Editing a minibinder against a LacI/GalR-like sensor domain

The surface covered here belongs to a Lachnospiraceae protein, the transcriptional regulator LacI/GalR-like sensor domain-containing protein. It takes in a largely hydrophobic helix and neighbouring loops that mix acidic and aromatic side chains.

Target sequence: MGDVVEPESFQPTVLLTRHLIDQGMRRIGFLNENSRAYETMHDRFEGYLFAMRQAGIEPDPRLVKSDIGGEFYDPGNFERIVESYTVLPEAVVCGNDEIAKYLTQALRRKGIRVPEDVAVTGFDNDEEGMLDPFFTTVNVDVKWLGKRMVQCFLWRMAHPAAPYEKIVVSGEVIIRKSSIKHK

Starting binder, 68 residues: MRKREQVKEAIEDFVQLLKYVKKNGANPELIELAKEIFEILMRLAKDYDDEEMKEVKKEAKEGLEEIE

Structure prediction before any mutation:
């Protein structure tokens, strides 16, 4: 137990999920490597749950896939995840952009279109600065986060007896093509 | 600035912090904070495996081990 510096995860994921709901989507899934492994990953799952329930939508447990062990990024794993959807979700909130990328590739290999058939959101803004970014995401300002980590550490060195602090660096939701369904 | 460069810079700053801590000493609470920072940075850098990134990740890991 001690000081923590981390990117904000709960509220941006609430907003991502609301963005999908506001477009009329109801069958919204969640996909993450292991939501229990890290505080921020748990908070993203909780944000998804909160948004769904606040909108009066009970999450379908068949669409929630969040404790996939072993070699999660194995190429066949995402194909098995897609095959496990007995009813296709209208959207999937992914724990991060890499998961969103692999899920999208697996969906497309099955002839399922993103976003037209399944909308997809991520987290981290891995596509920042790239030509033609695709994924709706949450920006993690890593330079600022790193600065705050160093500052927190130096402050703790100078104030060893101070109460512990949790510093949450906010991130901007960025809406892109992967989550916009045209009517 | 590309996300990769932001991540690399954050890890480089952390490496410099670890060198400062080694020179001046650390207590168990500072060591635990350094471990938390390291884990977050490694997760942010999970997808970057080029030689420069591998080197800074290695420096961060070695720096952390040296203050433990």

All structures and binding outcomes below are predicted by computer, and none is measured. Each round edits the current lead, initially the starting binder, which has no reliable modelled pose.

1. Problem: What do Q to Y at position 6 and D to L at position 13 do together? Solution: The pair scores below the start and is dropped. Both edits make the binder's first helix more hydrophobic, but neither design docks convincingly, so contacts cannot explain the difference.

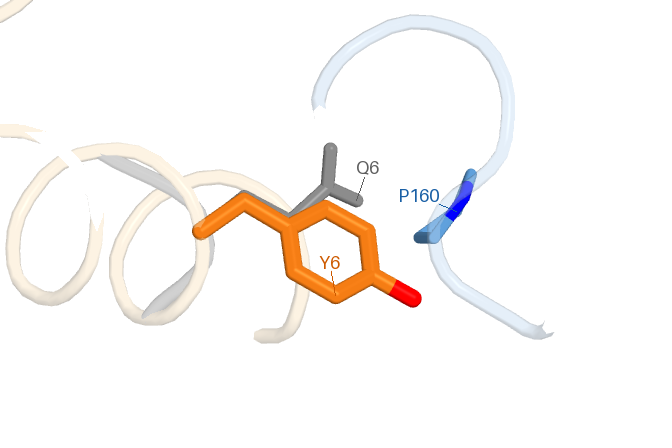
Q to Y at position 6 near target P160, with the old binder laid onto the new pose, the old side chain gray, the new one orange and the target blue. Throughout, dashed lines are the polar contacts of just the one model drawn; only those that persist from model to model count as bonds in the text.

2. Problem: How does I to T at position 40, in the second helix, fare? Solution: The modelled interface improves greatly, and this becomes the current lead. The binder now has a credible pose, with T40 against target M149. Threonine is smaller and more polar than isoleucine and may fit more easily, though there is no reliable earlier pose for comparison.

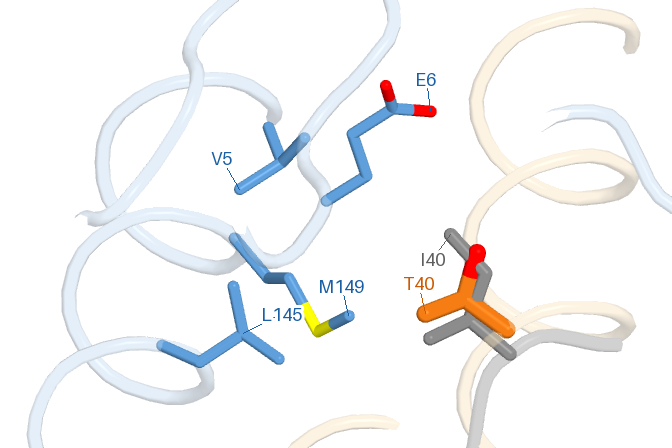
I to T at position 40, with target L145 and M149.

3. Problem: What follows from L to K at position 30, in the same helix? Solution: The design scores far below the current lead. L30 rests against target F153, R156 and M157, whereas the lysine variant has no dependable pose. A positive charge probably sits badly among greasy side chains and beside an arginine.

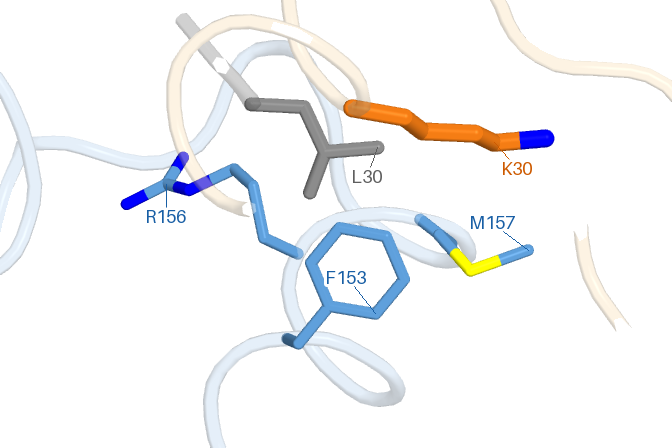
L to K at position 30, with target F153, R156 and M157.

4. Problem: What about K to N at position 3, in the first helix? Solution: The modelled interface deteriorates sharply. K3 forms a salt bridge with target E128 and hydrogen bonds to N139 and the backbone of D124 and V140. With asparagine the pose becomes uncertain, presumably because a short, neutral side chain cannot sustain that network.

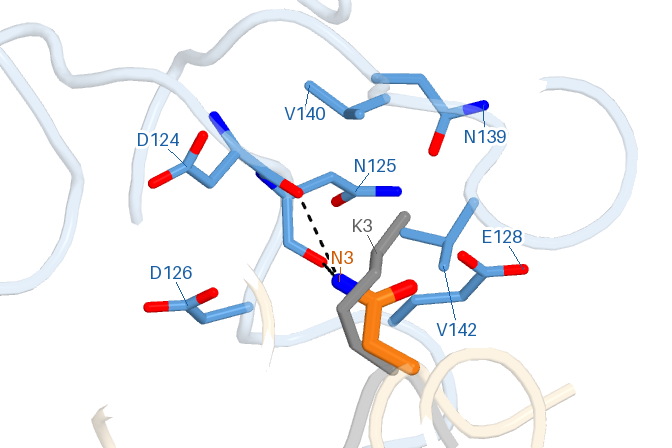
K to N at position 3, with target D124, E128, N139 and V140.

5. Problem: How does D to N at loop position 47 compare? Solution: It scores about level, and the current lead stays. D47 hydrogen bonds to target Y102 but lies close to the similarly charged E98. N47 removes that repulsion and bonds to target D126 instead, while binder K46 gains a salt bridge with target E33. The gains and losses may cancel.

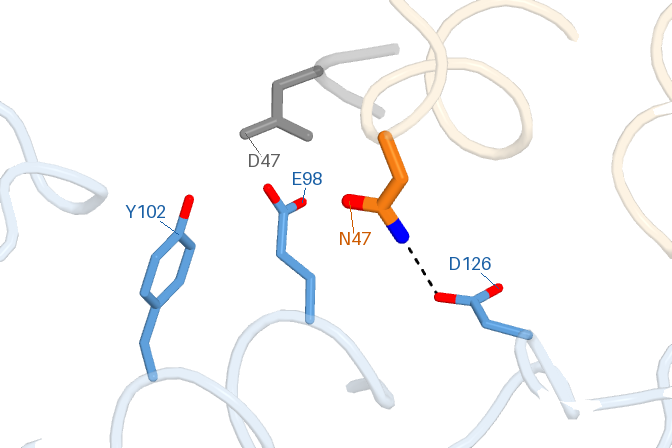
D to N at position 47, with target E98, Y102 and D126.

6. Problem: What does R to Y at position 43, in the second helix, do? Solution: The design falls far below the current lead. Like arginine, tyrosine lies against target Y38, and it adds contact with M41 and hydrogen bonds to N96 and D124. Binder R2 loses its bond to the backbone of target G129, but the contacts hardly account for so large a drop.

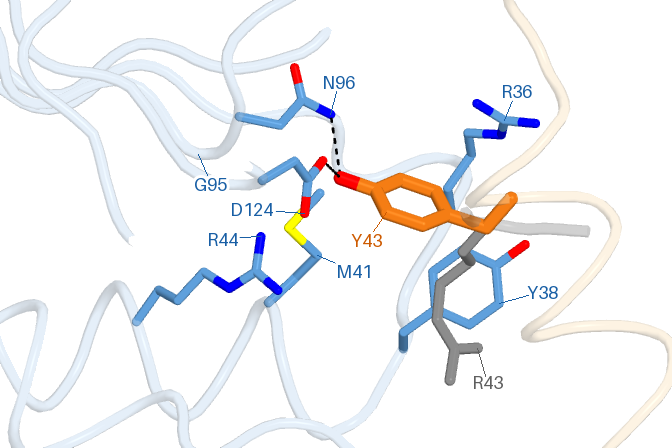
R to Y at position 43, with target Y38, M41, N96 and D124.

7. Problem: And R to L at position 43? Solution: The modelled interface deteriorates heavily. Leucine keeps the contact with target Y38 and also reaches M41. Both replacements remove a positive charge, which may matter while binder D47 faces the acidic region nearby.

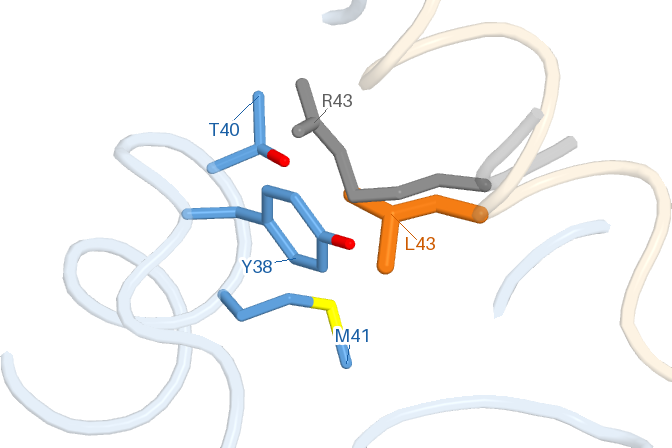
R to L at position 43, with target Y38 and M41.

8. Problem: What happens with D to K at position 47? Solution: It scores above the current lead and is carried forward. K47 gives up the bond to target Y102, still touches E98, and forms salt bridges with D124 and D126. Binder Q6 gains a bond to the backbone of target V142, and binder K46 pairs with target E33. That pairing also appears with asparagine, so the advantage probably comes from placing a positive charge among acids.

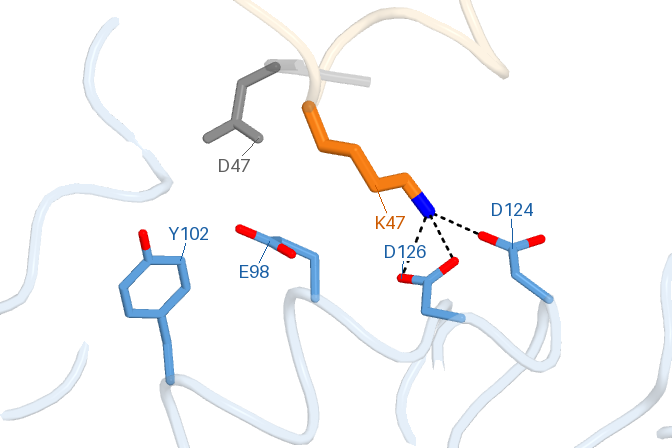
D to K at position 47, with target E98, Y102, D124 and D126.

9. Problem: With K47 in place, how does R to Y at position 43 fare? Solution: The modelled interface is essentially unchanged, and R43 stays. Tyrosine again touches target Y38 and M41 and hydrogen bonds to N96. Only position 47 differs from round 6, suggesting that K47 makes the arginine's charge dispensable.

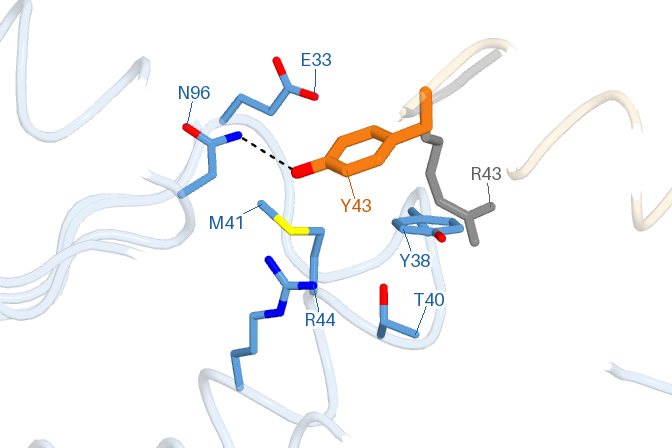
R to Y at position 43, with target Y38, M41 and N96.

10. Problem: What comes of Q to R at position 6? Solution: The result scores far below the current lead. Q6 hydrogen bonds to target E128 and the backbone of V142, and lies against K143. Arginine makes a salt bridge with E128 but loses the backbone bond and the K143 contact, while binder R2 lets go of target G129. Precise fit seems to count for more here than charge pairing.

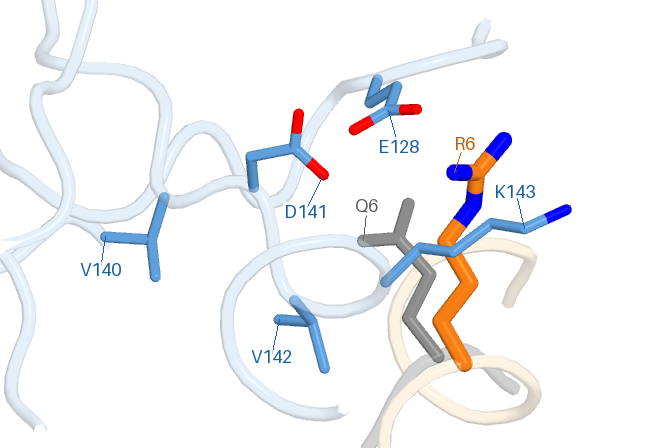
Q to R at position 6, with target E128, V142 and K143.

11. Problem: What is the effect of V to L at position 7, in the first helix? Solution: The design scores about the same and is not kept. Either side chain meets target V142. Binder Q6 loses its bond to target E128 and binder R2 leaves target G129, while binder R43 gains a bond to target T40. The extra bulk appears to shuffle contacts without net benefit.

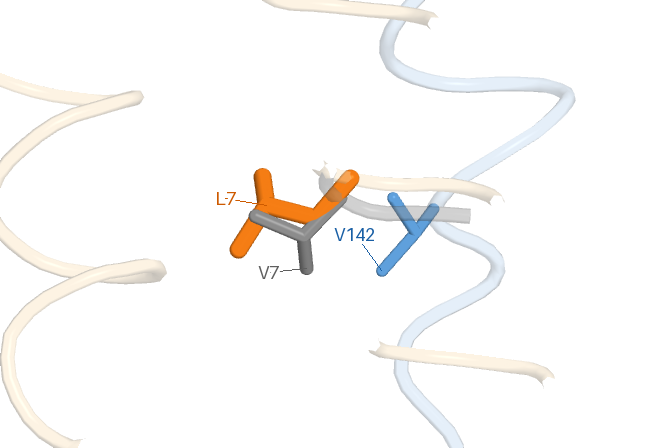
V to L at position 7, with target V142.

12. Problem: How do E to N at position 29 and A to R at position 34, both in the second helix, fare? Solution: The modelled interface deteriorates greatly. E29 lies against target Y164, whereas N29 only grazes P160. R34 meets target F153 as alanine does, but brings a charge to a hydrophobic patch. Either edit could be responsible.

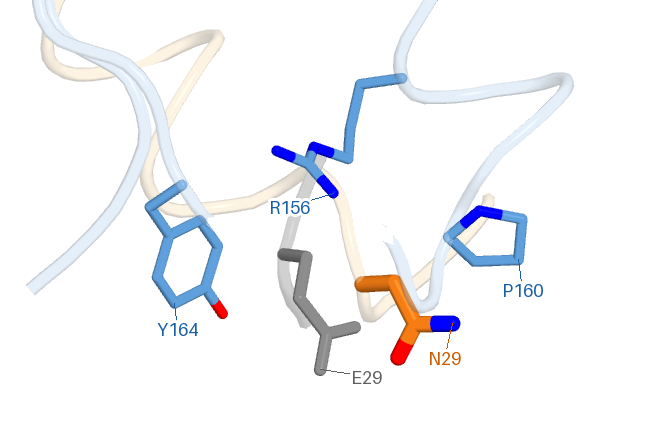
E to N at position 29, with target R156, P160 and Y164.

13. Problem: What about E to R at position 36 with L to Y at position 44, along that same helix? Solution: The modelled interface improves, and both edits join the current lead. E36 sits near the like charge of target E6, while R36 hydrogen bonds to the backbone of target D3. L44 only brushes target V140, V142 and L145, but the larger Y44 settles against them. Binder E9 also gains a salt bridge with target K143. Relieved repulsion and fuller packing are both plausible causes, and this round cannot separate them.

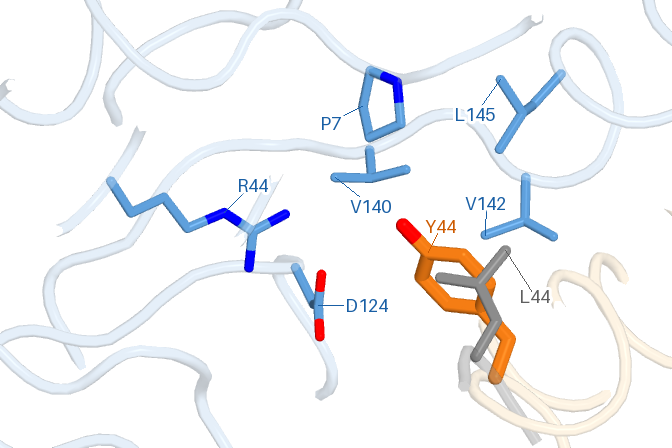
L to Y at position 44, with target V140, V142 and L145.

14. Problem: What does A to M at position 34 do? Solution: It scores roughly level, so alanine stays. Methionine turns a now glancing contact with target F153 into real packing, but binder I37 loses F153 and binder Y20 loses target L154. It may simply displace other hydrophobic contacts.

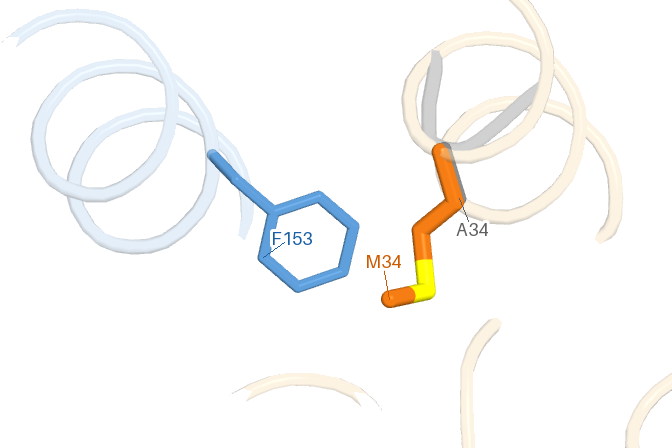
A to M at position 34, with target F153.

15. Problem: How does R to S at position 2, in the opening loop, compare? Solution: The modelled interface holds about steady, and the edit is not kept. R2 lies against target G129 and M130, while serine just skims E128. The arginine's contacts evidently contribute little.

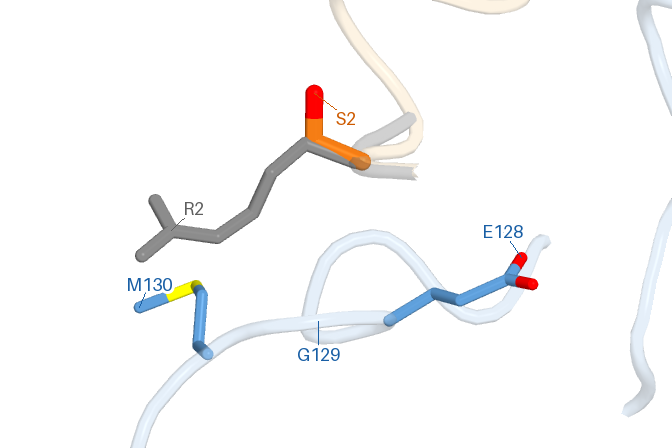
R to S at position 2, with target E128, G129 and M130.

The best design overall comes from round 13 and carries T40, R36, Y44 and K47. It scores far above the start, and its interface is predicted with confidence.

Final sequence: MRKREQVKEAIEDFVQLLKYVKKNGANPELIELAKRIFETLMRYAKKYDDEEMKEVKKEAKEGLEEIE

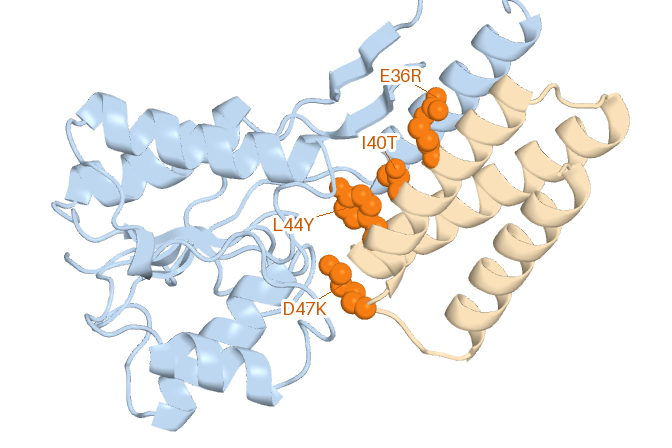
The final complex, with the target pale blue, the binder pale orange and side chains that differ from the start as orange spheres.

For this target, the predictions favor hydrophobic cover along the helix bearing M149, F153 and M157, supplied by binder L17, Y20, L30, I37 and L41, with threonine preferred to isoleucine at position 40. They favor lysines at binder positions 3 and 47, facing the acidic loop around target D126 and E128, and glutamine at position 6 to reach the backbone of target V142. Binder R36 and Y44 are supported as a pair.

The predictions argue against lysine at position 30, asparagine at 3, arginine at 6, and N29 combined with R34. They also disfavor replacing R43 while position 47 is acidic. Serine at 2, leucine at 7 and methionine at 34 are tolerated but bring no predicted gain.